The surface of the flagellar secretion chaperone FliS covered by this antibody Fv was a largely hydrophobic patch of helices, bordered by more polar loops. All structures and effects on binding described here came from computational prediction, and none was measured in a laboratory.

The target, from Cellvibrionaceae: MSIAATQAAAHLQQQADSISPYEVIALLLDGALERLQQAKTSFCAGNLHEAQELVNRTIAIVNGLRASLDMEKGGEVAVNLNAVYEYVAARLQEDNVDDPMAVLDEASRLLAEVKQGWDGIADTGPVRAVG

The starting antibody, numbered sequentially along each chain: VH: EVQLVESGGGLVQPGGSLRLSCAASGFTSDFFIMHWVRQAPGKGLEWVAYIINLISHTSYADSVKGRFTISADTSKNTAYLQMNSLRAEDTAVYYCARERNIVVLDGVLSYWGQGTLVTVSS VL: DIQMTQSPSSLSASVGDRVTITCRASQSIGNDLAWYQQKPGKAPKLLIYSASTLQSGVPSRFSGSRSGTDFTLTISSLQPEDFATYYCQQTKYLSATFGQGTKVEIK

This is the structural model for those sequences.
Amino acid sequence: MSIAATQAAAHLQQQADSISPYEVIALLLDGALERLQQAKTSFCAGNLHEAQELVNRTIAIVNGLRASLDMEKGGEVAVNLNAVYEYVAARLQEDNVDDPMAVLDEASRLLAEVKQGWDGIADTGPVRAVG
Amino acid sequence: EVQLVESGGGLVQPGGSLRLSCAASGFTSDFFIMHWVRQAPGKGLEWVAYIINLISHTSYADSVKGRFTISADTSKNTAYLQMNSLRAEDTAVYYCARERNIVVLDGVLSYWGQGTLVTVSS
Amino acid sequence: DIQMTQSPSSLSASVGDRVTITCRASQSIGNDLAWYQQKPGKAPKLLIYSASTLQSGVPSRFSGSRSGTDFTLTISSLQPEDFATYYCQQTKYLSATFGQGTKVEIK
């Protein structure tokens, strides 16, 4: 392996690690979705304490996403996103639900739809001032 | 009032370790992206690391990769920098810094702590 | 990796002078550039973000501009409290890169 090839590999790795600030929203959405999937798996395995901990972590991420919204500049999009995040957080926080798996599935579906919309906007330029 | 307070600096031998803390207060959200930025005596600013606390996503400058570990305790609104295998060139004032809003600021460091001095000397 | 080249490294000026500091990015960063002021023994203070937007509480004698990958910080009439070191920072990526600094000294 030549020195030049080693230096080129190091540059490539450094570029792969660079993220922009608005890619952070995509990372948060992915983090929430991943933890929801893990919560479903733990619930099915009977690991209810682990499942609840993963749900709690998901709620924290969703509340972080809400805190990142620019309600002053984001207009109707920010209002709609806030409503979705508020609903998801509230559903995940409910006690004594009849079907906990259905709640996890609904939360996953809603956040996946937000993520899909976010990825489409982020690819085309600056984030609309919503978050 | 928003504050960032660093602690844990001091004198250490080459090859030694230190753990820095950055305690945040006055913020309305548990979510943060915390950075460490250092400044060697008489030198400019050098970014060291960041963490996105809720998902434990981290990144490091090449000069510290493998030796430094950034972490966070969201319940305490605190970020940490574990510094191992310290070298003389790590001597600097270490600042923690935070973005005001990840959507609006796009990487702008609006809040800074006072700094904590790390001296690595025989 | 984005390098930020700042010039001059230092300058001497008198109160009332117009001062200009430049910063060049090694690649396109759009308007994703911030300027900081640092006084001895203190943390940096944000002056300008998005190349030309003044941070709240910063006096209007400070301004920023961009031409391609060249960025300029201007102090229209230097005041005694403006003697400090100034840094630019690319904000395109979270892994920040700073210029080496410009020290503004009293003449």

At the outset, heavy CDR-H1 and CDR-H2 covered target helix residues including V24, L27, L28 and I61. Light CDR-L3 lay along the target loop around I19, while heavy CDR-H3 reached target S68 and D70. This design served as the current lead until a variant outperformed it.

Light Y93N, in CDR-L3, ranked worse. The tyrosine had rested against target S18, I19 and S20. Asparagine kept the I19 contact and hydrogen-bonded to S18, and heavy S59 gained a hydrogen bond to the target D17 backbone. These bonds apparently could not replace the broad surface of the ring.

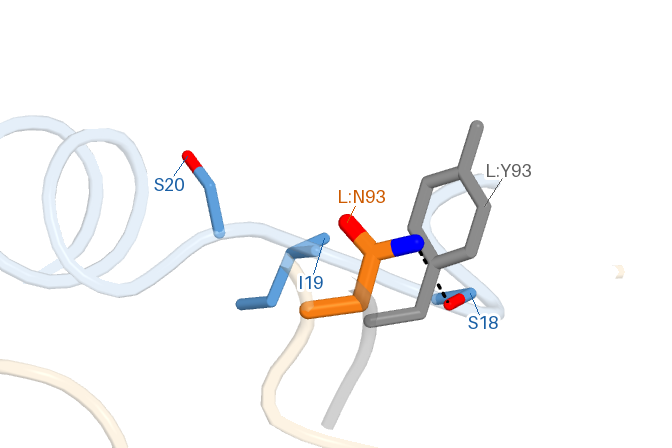
Light Y93N beside target S18, I19 and S20, with the old side chain gray, the new one orange and target residues blue. These views use one predicted model apiece and draw its polar contacts as dashes; the text counts only contacts that most of the models share.

Heavy I52S, in CDR-H2, was expected to hurt binding severely. Isoleucine had contacted target V24, and the variant could not be placed reliably on the target. A small polar serine probably left that hydrophobic spot poorly covered.

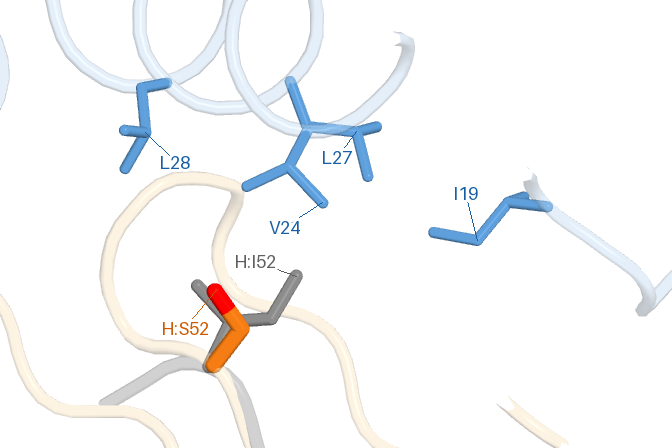
Heavy I52S, laid onto the current lead's pose, near target I19, V24, L27 and L28.

Heavy F31N, in CDR-H1, underperformed in silico. Phenylalanine had spanned target L28 and G64, whereas asparagine reached only G64. Heavy I55 also lost target I61, and heavy V104 lost target D70. Glycine leaves a hollow on a helix, which a flat ring may fill better than a short amide.

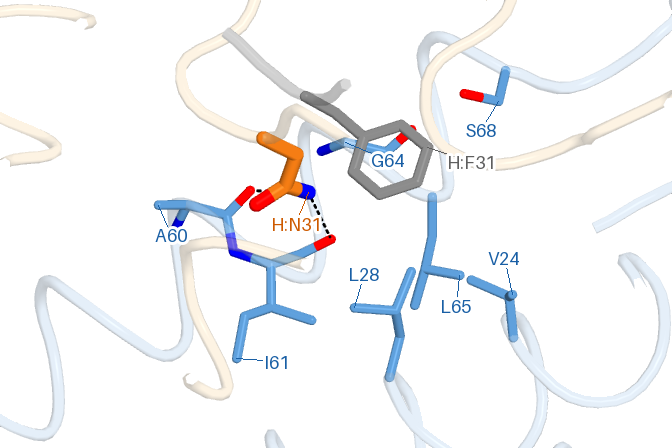
Heavy F31N among target residues including L28, I61 and G64.

In CDR-H2, heavy I55L was expected to reduce affinity. Leucine retained target L27 and L28 but gave up I61, and heavy H57 came away from target L27. Since the two side chains are isomers, the position of the branch seemed to matter here.

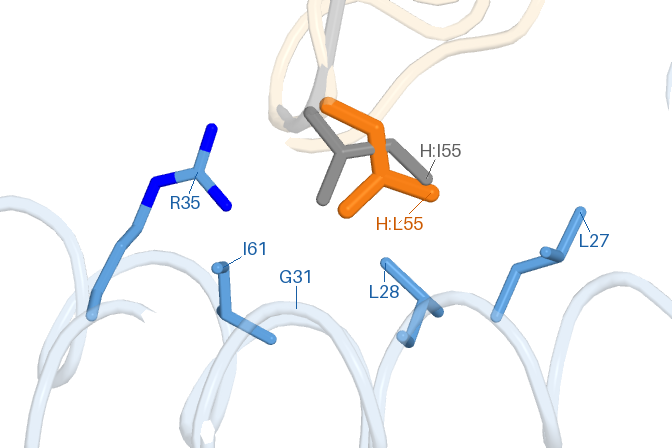
Heavy I55L with target L27, L28, G31, R35 and I61.

Light L94Q ranked far worse. This CDR-L3 leucine had nestled against target I19, P21 and V24, with a backbone hydrogen bond to I19. The variant yielded no trustworthy complex. Glutamine could in principle make the same backbone bond, so its polar side chain was the likelier problem.

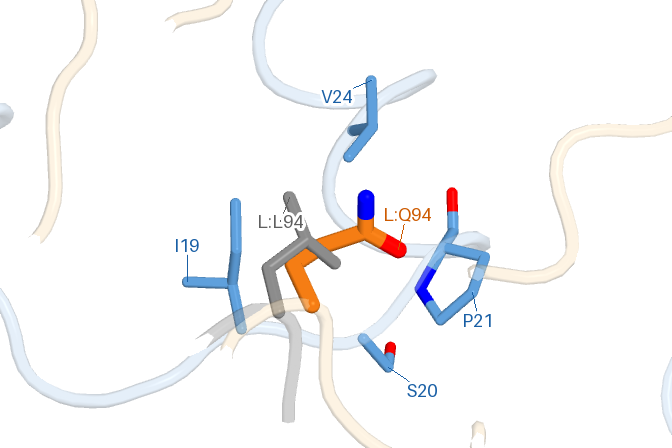
Light L94Q beside target I19, S20, P21 and V24.

With heavy D106F in CDR-H3, the design ranked worse. Aspartate had only grazed target P21, while phenylalanine pressed against S20, P21 and V24. Heavy L54 and N101 also gained contacts. However, heavy I33 lost target V24, heavy I55 lost target I61, and light L94 lost target P21, suggesting that the bulky ring displaced established packing.

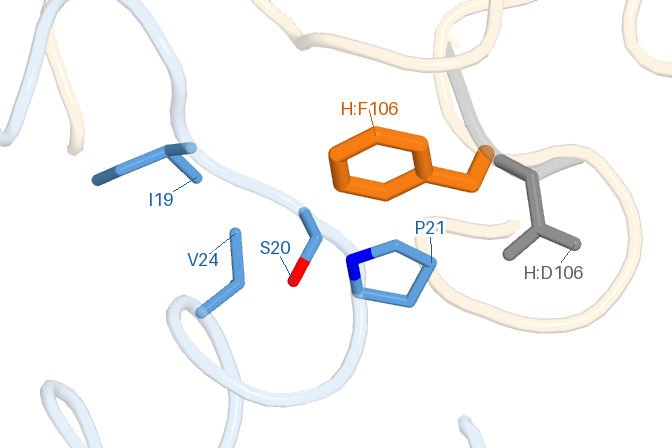
Heavy D106F near target I19, S20, P21 and V24, with the old binder laid onto the new pose.

Heavy H57Y, in CDR-H2, was expected to enhance affinity, and the variant became the current lead. Histidine had contacted target L27. Tyrosine kept that contact, added I19 and hydrogen-bonded to the A16 backbone. Elsewhere, heavy I102 gained target A67 and light L94 lost target V24. The longer, hydroxyl-tipped side chain seemed well suited to bridging the target's helix and loop.

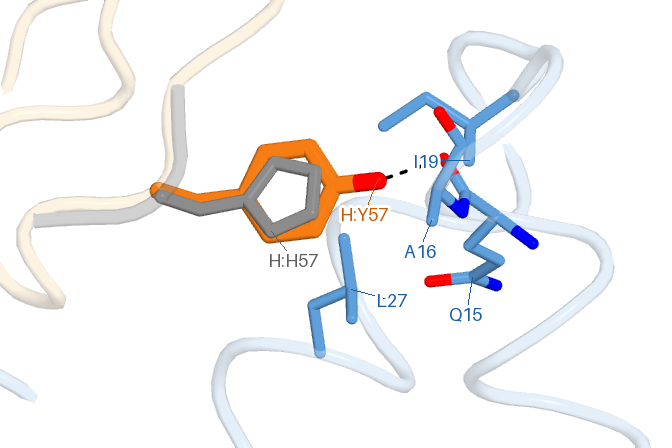
Heavy H57Y with target Q15, A16, I19 and L27.

Against this lead, heavy V103L underperformed in silico. The CDR-H3 valine had by then settled against target D70, but leucine only brushed S68, L69 and D70. Although light L94 regained target V24, the longer side chain apparently fitted this edge of the site less well.

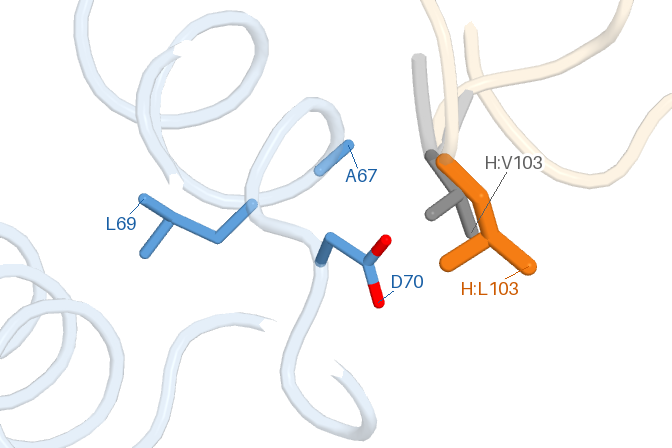
Heavy V103L near target A67, L69 and D70.

A variant combining heavy F31Y, Y57R and V104I with light Y93D ranked far worse. No dependable binding arrangement emerged, so its contacts could not be read. Heavy V104 had only skimmed target D70, but the other changes altered aromatic residues lying on target L28, L27 and I19. Added polarity or charge there was a plausible cause, though no single change could be blamed.

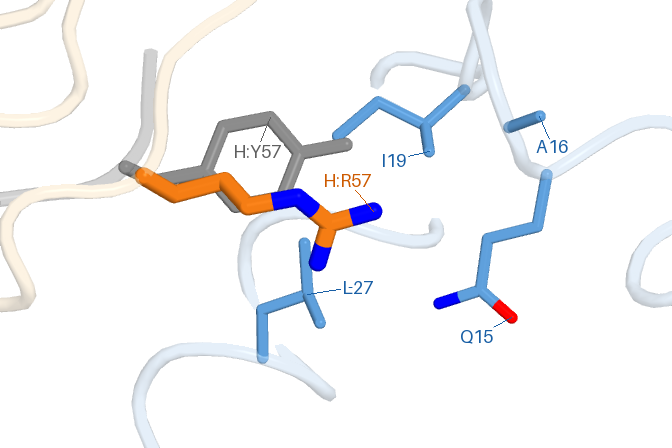
Heavy Y57R with target Q15, A16, I19 and L27.

Together, heavy V104G, L105Q, D106Q and V108I in CDR-H3 outperformed the current lead in silico, and all were carried forward. Heavy G104 lost a faint contact with target D70, and heavy Q105 gave up the leucine's hold on target V24 and I25. Heavy Q106 lay against target P21 and V24, where aspartate had hardly reached P21. Heavy position 108 had no lasting contact before or after.

Nearby, heavy I102 moved from target A67 to D70, and heavy V103 gained target I25 and a backbone hydrogen bond with target S68. The loop may have reseated itself, perhaps aided by glycine's flexibility, but the changes were not tested separately.

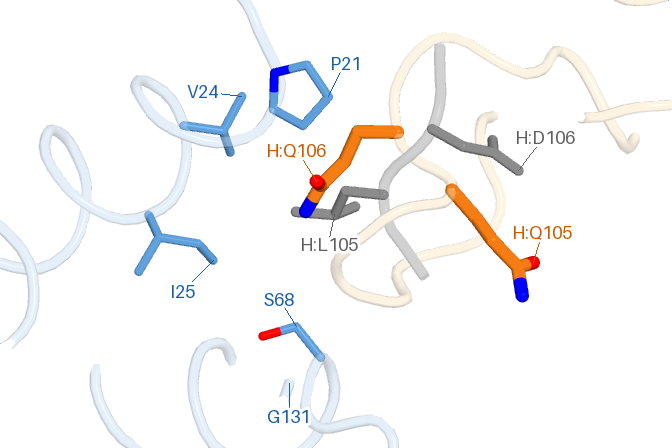
Heavy L105Q and D106Q with target residues including P21, V24, I25 and S68.

Heavy E99A, at the base of CDR-H3, was expected to help and joined the current lead. Neither side chain made steady contact with the target, but heavy V103 gained packing against target W118. The benefit was presumably indirect, with removal of the charged group letting the loop settle differently.

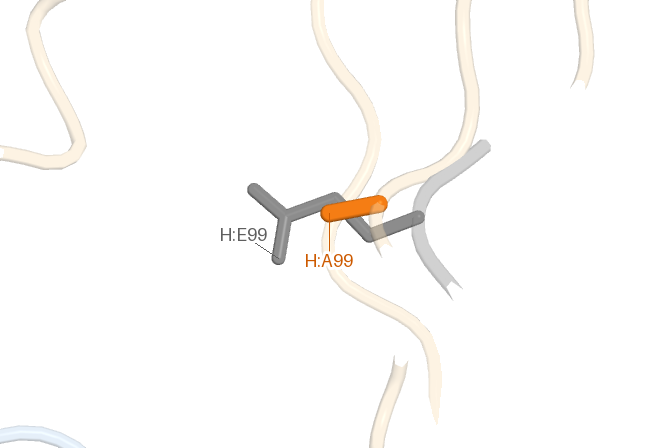
Heavy E99A, with no target residue close enough to be drawn.

In CDR-H1, heavy S29I ranked worse. Serine had lightly touched target A67, and isoleucine found no stable partner. Heavy F31 traded target L28 for N63, heavy L54 picked up target L28, and heavy Y50 lost target I19. The cost may have come from these shifts in packing.

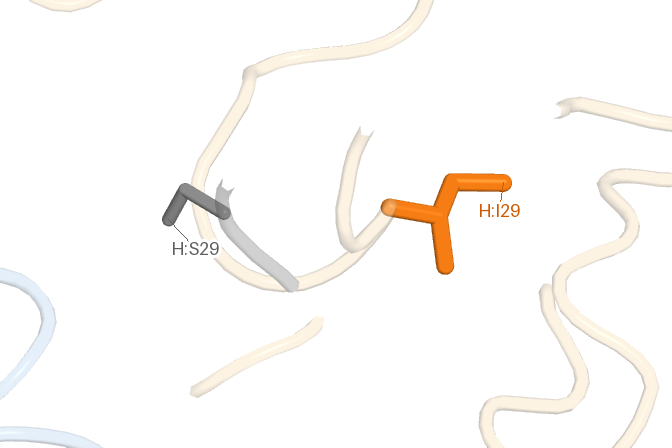
Heavy S29I, with the old binder laid onto the new pose and no target residue near enough to draw.

Light K92R left the ranking about the same and was not kept. Both lysine and arginine merely skirted target I19, S20 and P21, consistent with a peripheral CDR-L3 position that tolerated either positive side chain.

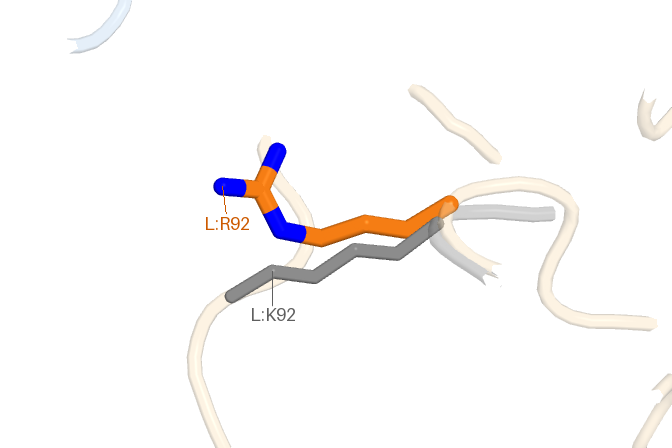
Light K92R, with no target residue within drawing range.

Heavy N101Y, in CDR-H3, was expected to reduce affinity. Asparagine had made glancing contact with target A67 and S68, while tyrosine packed against A67. The contacts did not explain the decline.

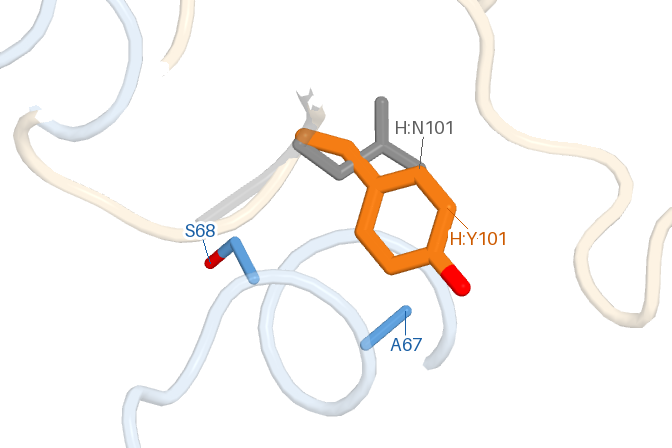
Heavy N101Y beside target A67 and S68.

The best design overall carried heavy H57Y, E99A, V104G, L105Q, D106Q and V108I, with the light chain unchanged. It ranked far better than the start, and its interface was predicted with confidence.

Its sequence: VH: EVQLVESGGGLVQPGGSLRLSCAASGFTSDFFIMHWVRQAPGKGLEWVAYIINLISYTSYADSVKGRFTISADTSKNTAYLQMNSLRAEDTAVYYCARARNIVGQQGILSYWGQGTLVTVSS VL: DIQMTQSPSSLSASVGDRVTITCRASQSIGNDLAWYQQKPGKAPKLLIYSASTLQSGVPSRFSGSRSGTDFTLTISSLQPEDFATYYCQQTKYLSATFGQGTKVEIK

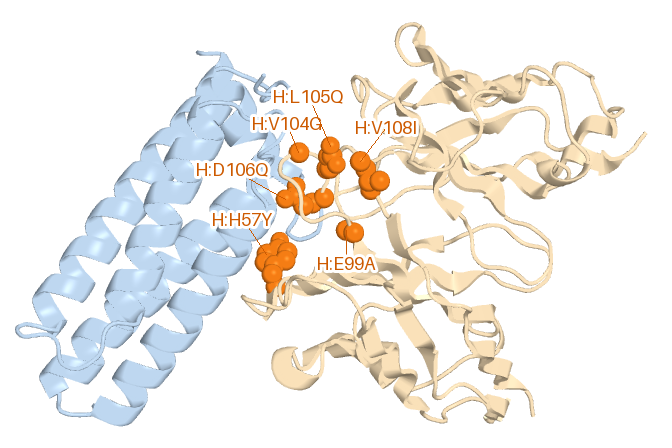
The final complex, with the target pale blue, the binder pale orange and side chains that differ from the start as orange spheres.

Against FliS, the predictions favored closely fitted hydrophobic cover for the helices: phenylalanine at heavy 31 and isoleucines at heavy 52 and 55, alongside heavy I33 and L54. Around target I19, they favored tyrosines at heavy 57 and light 93 and leucine at light 94, with heavy K65 retaining a salt bridge to target D17. In CDR-H3, they preferred a small residue at heavy 99, a compact valine at heavy 103 meeting target I25, S68 and W118, and heavy G104, Q105, Q106 and I108 as a set. They disfavored polar replacements at the main packing positions, leucine at heavy 55 or 103, and added hydrophobic bulk at heavy 29, 101 or 106, even where it created new contacts.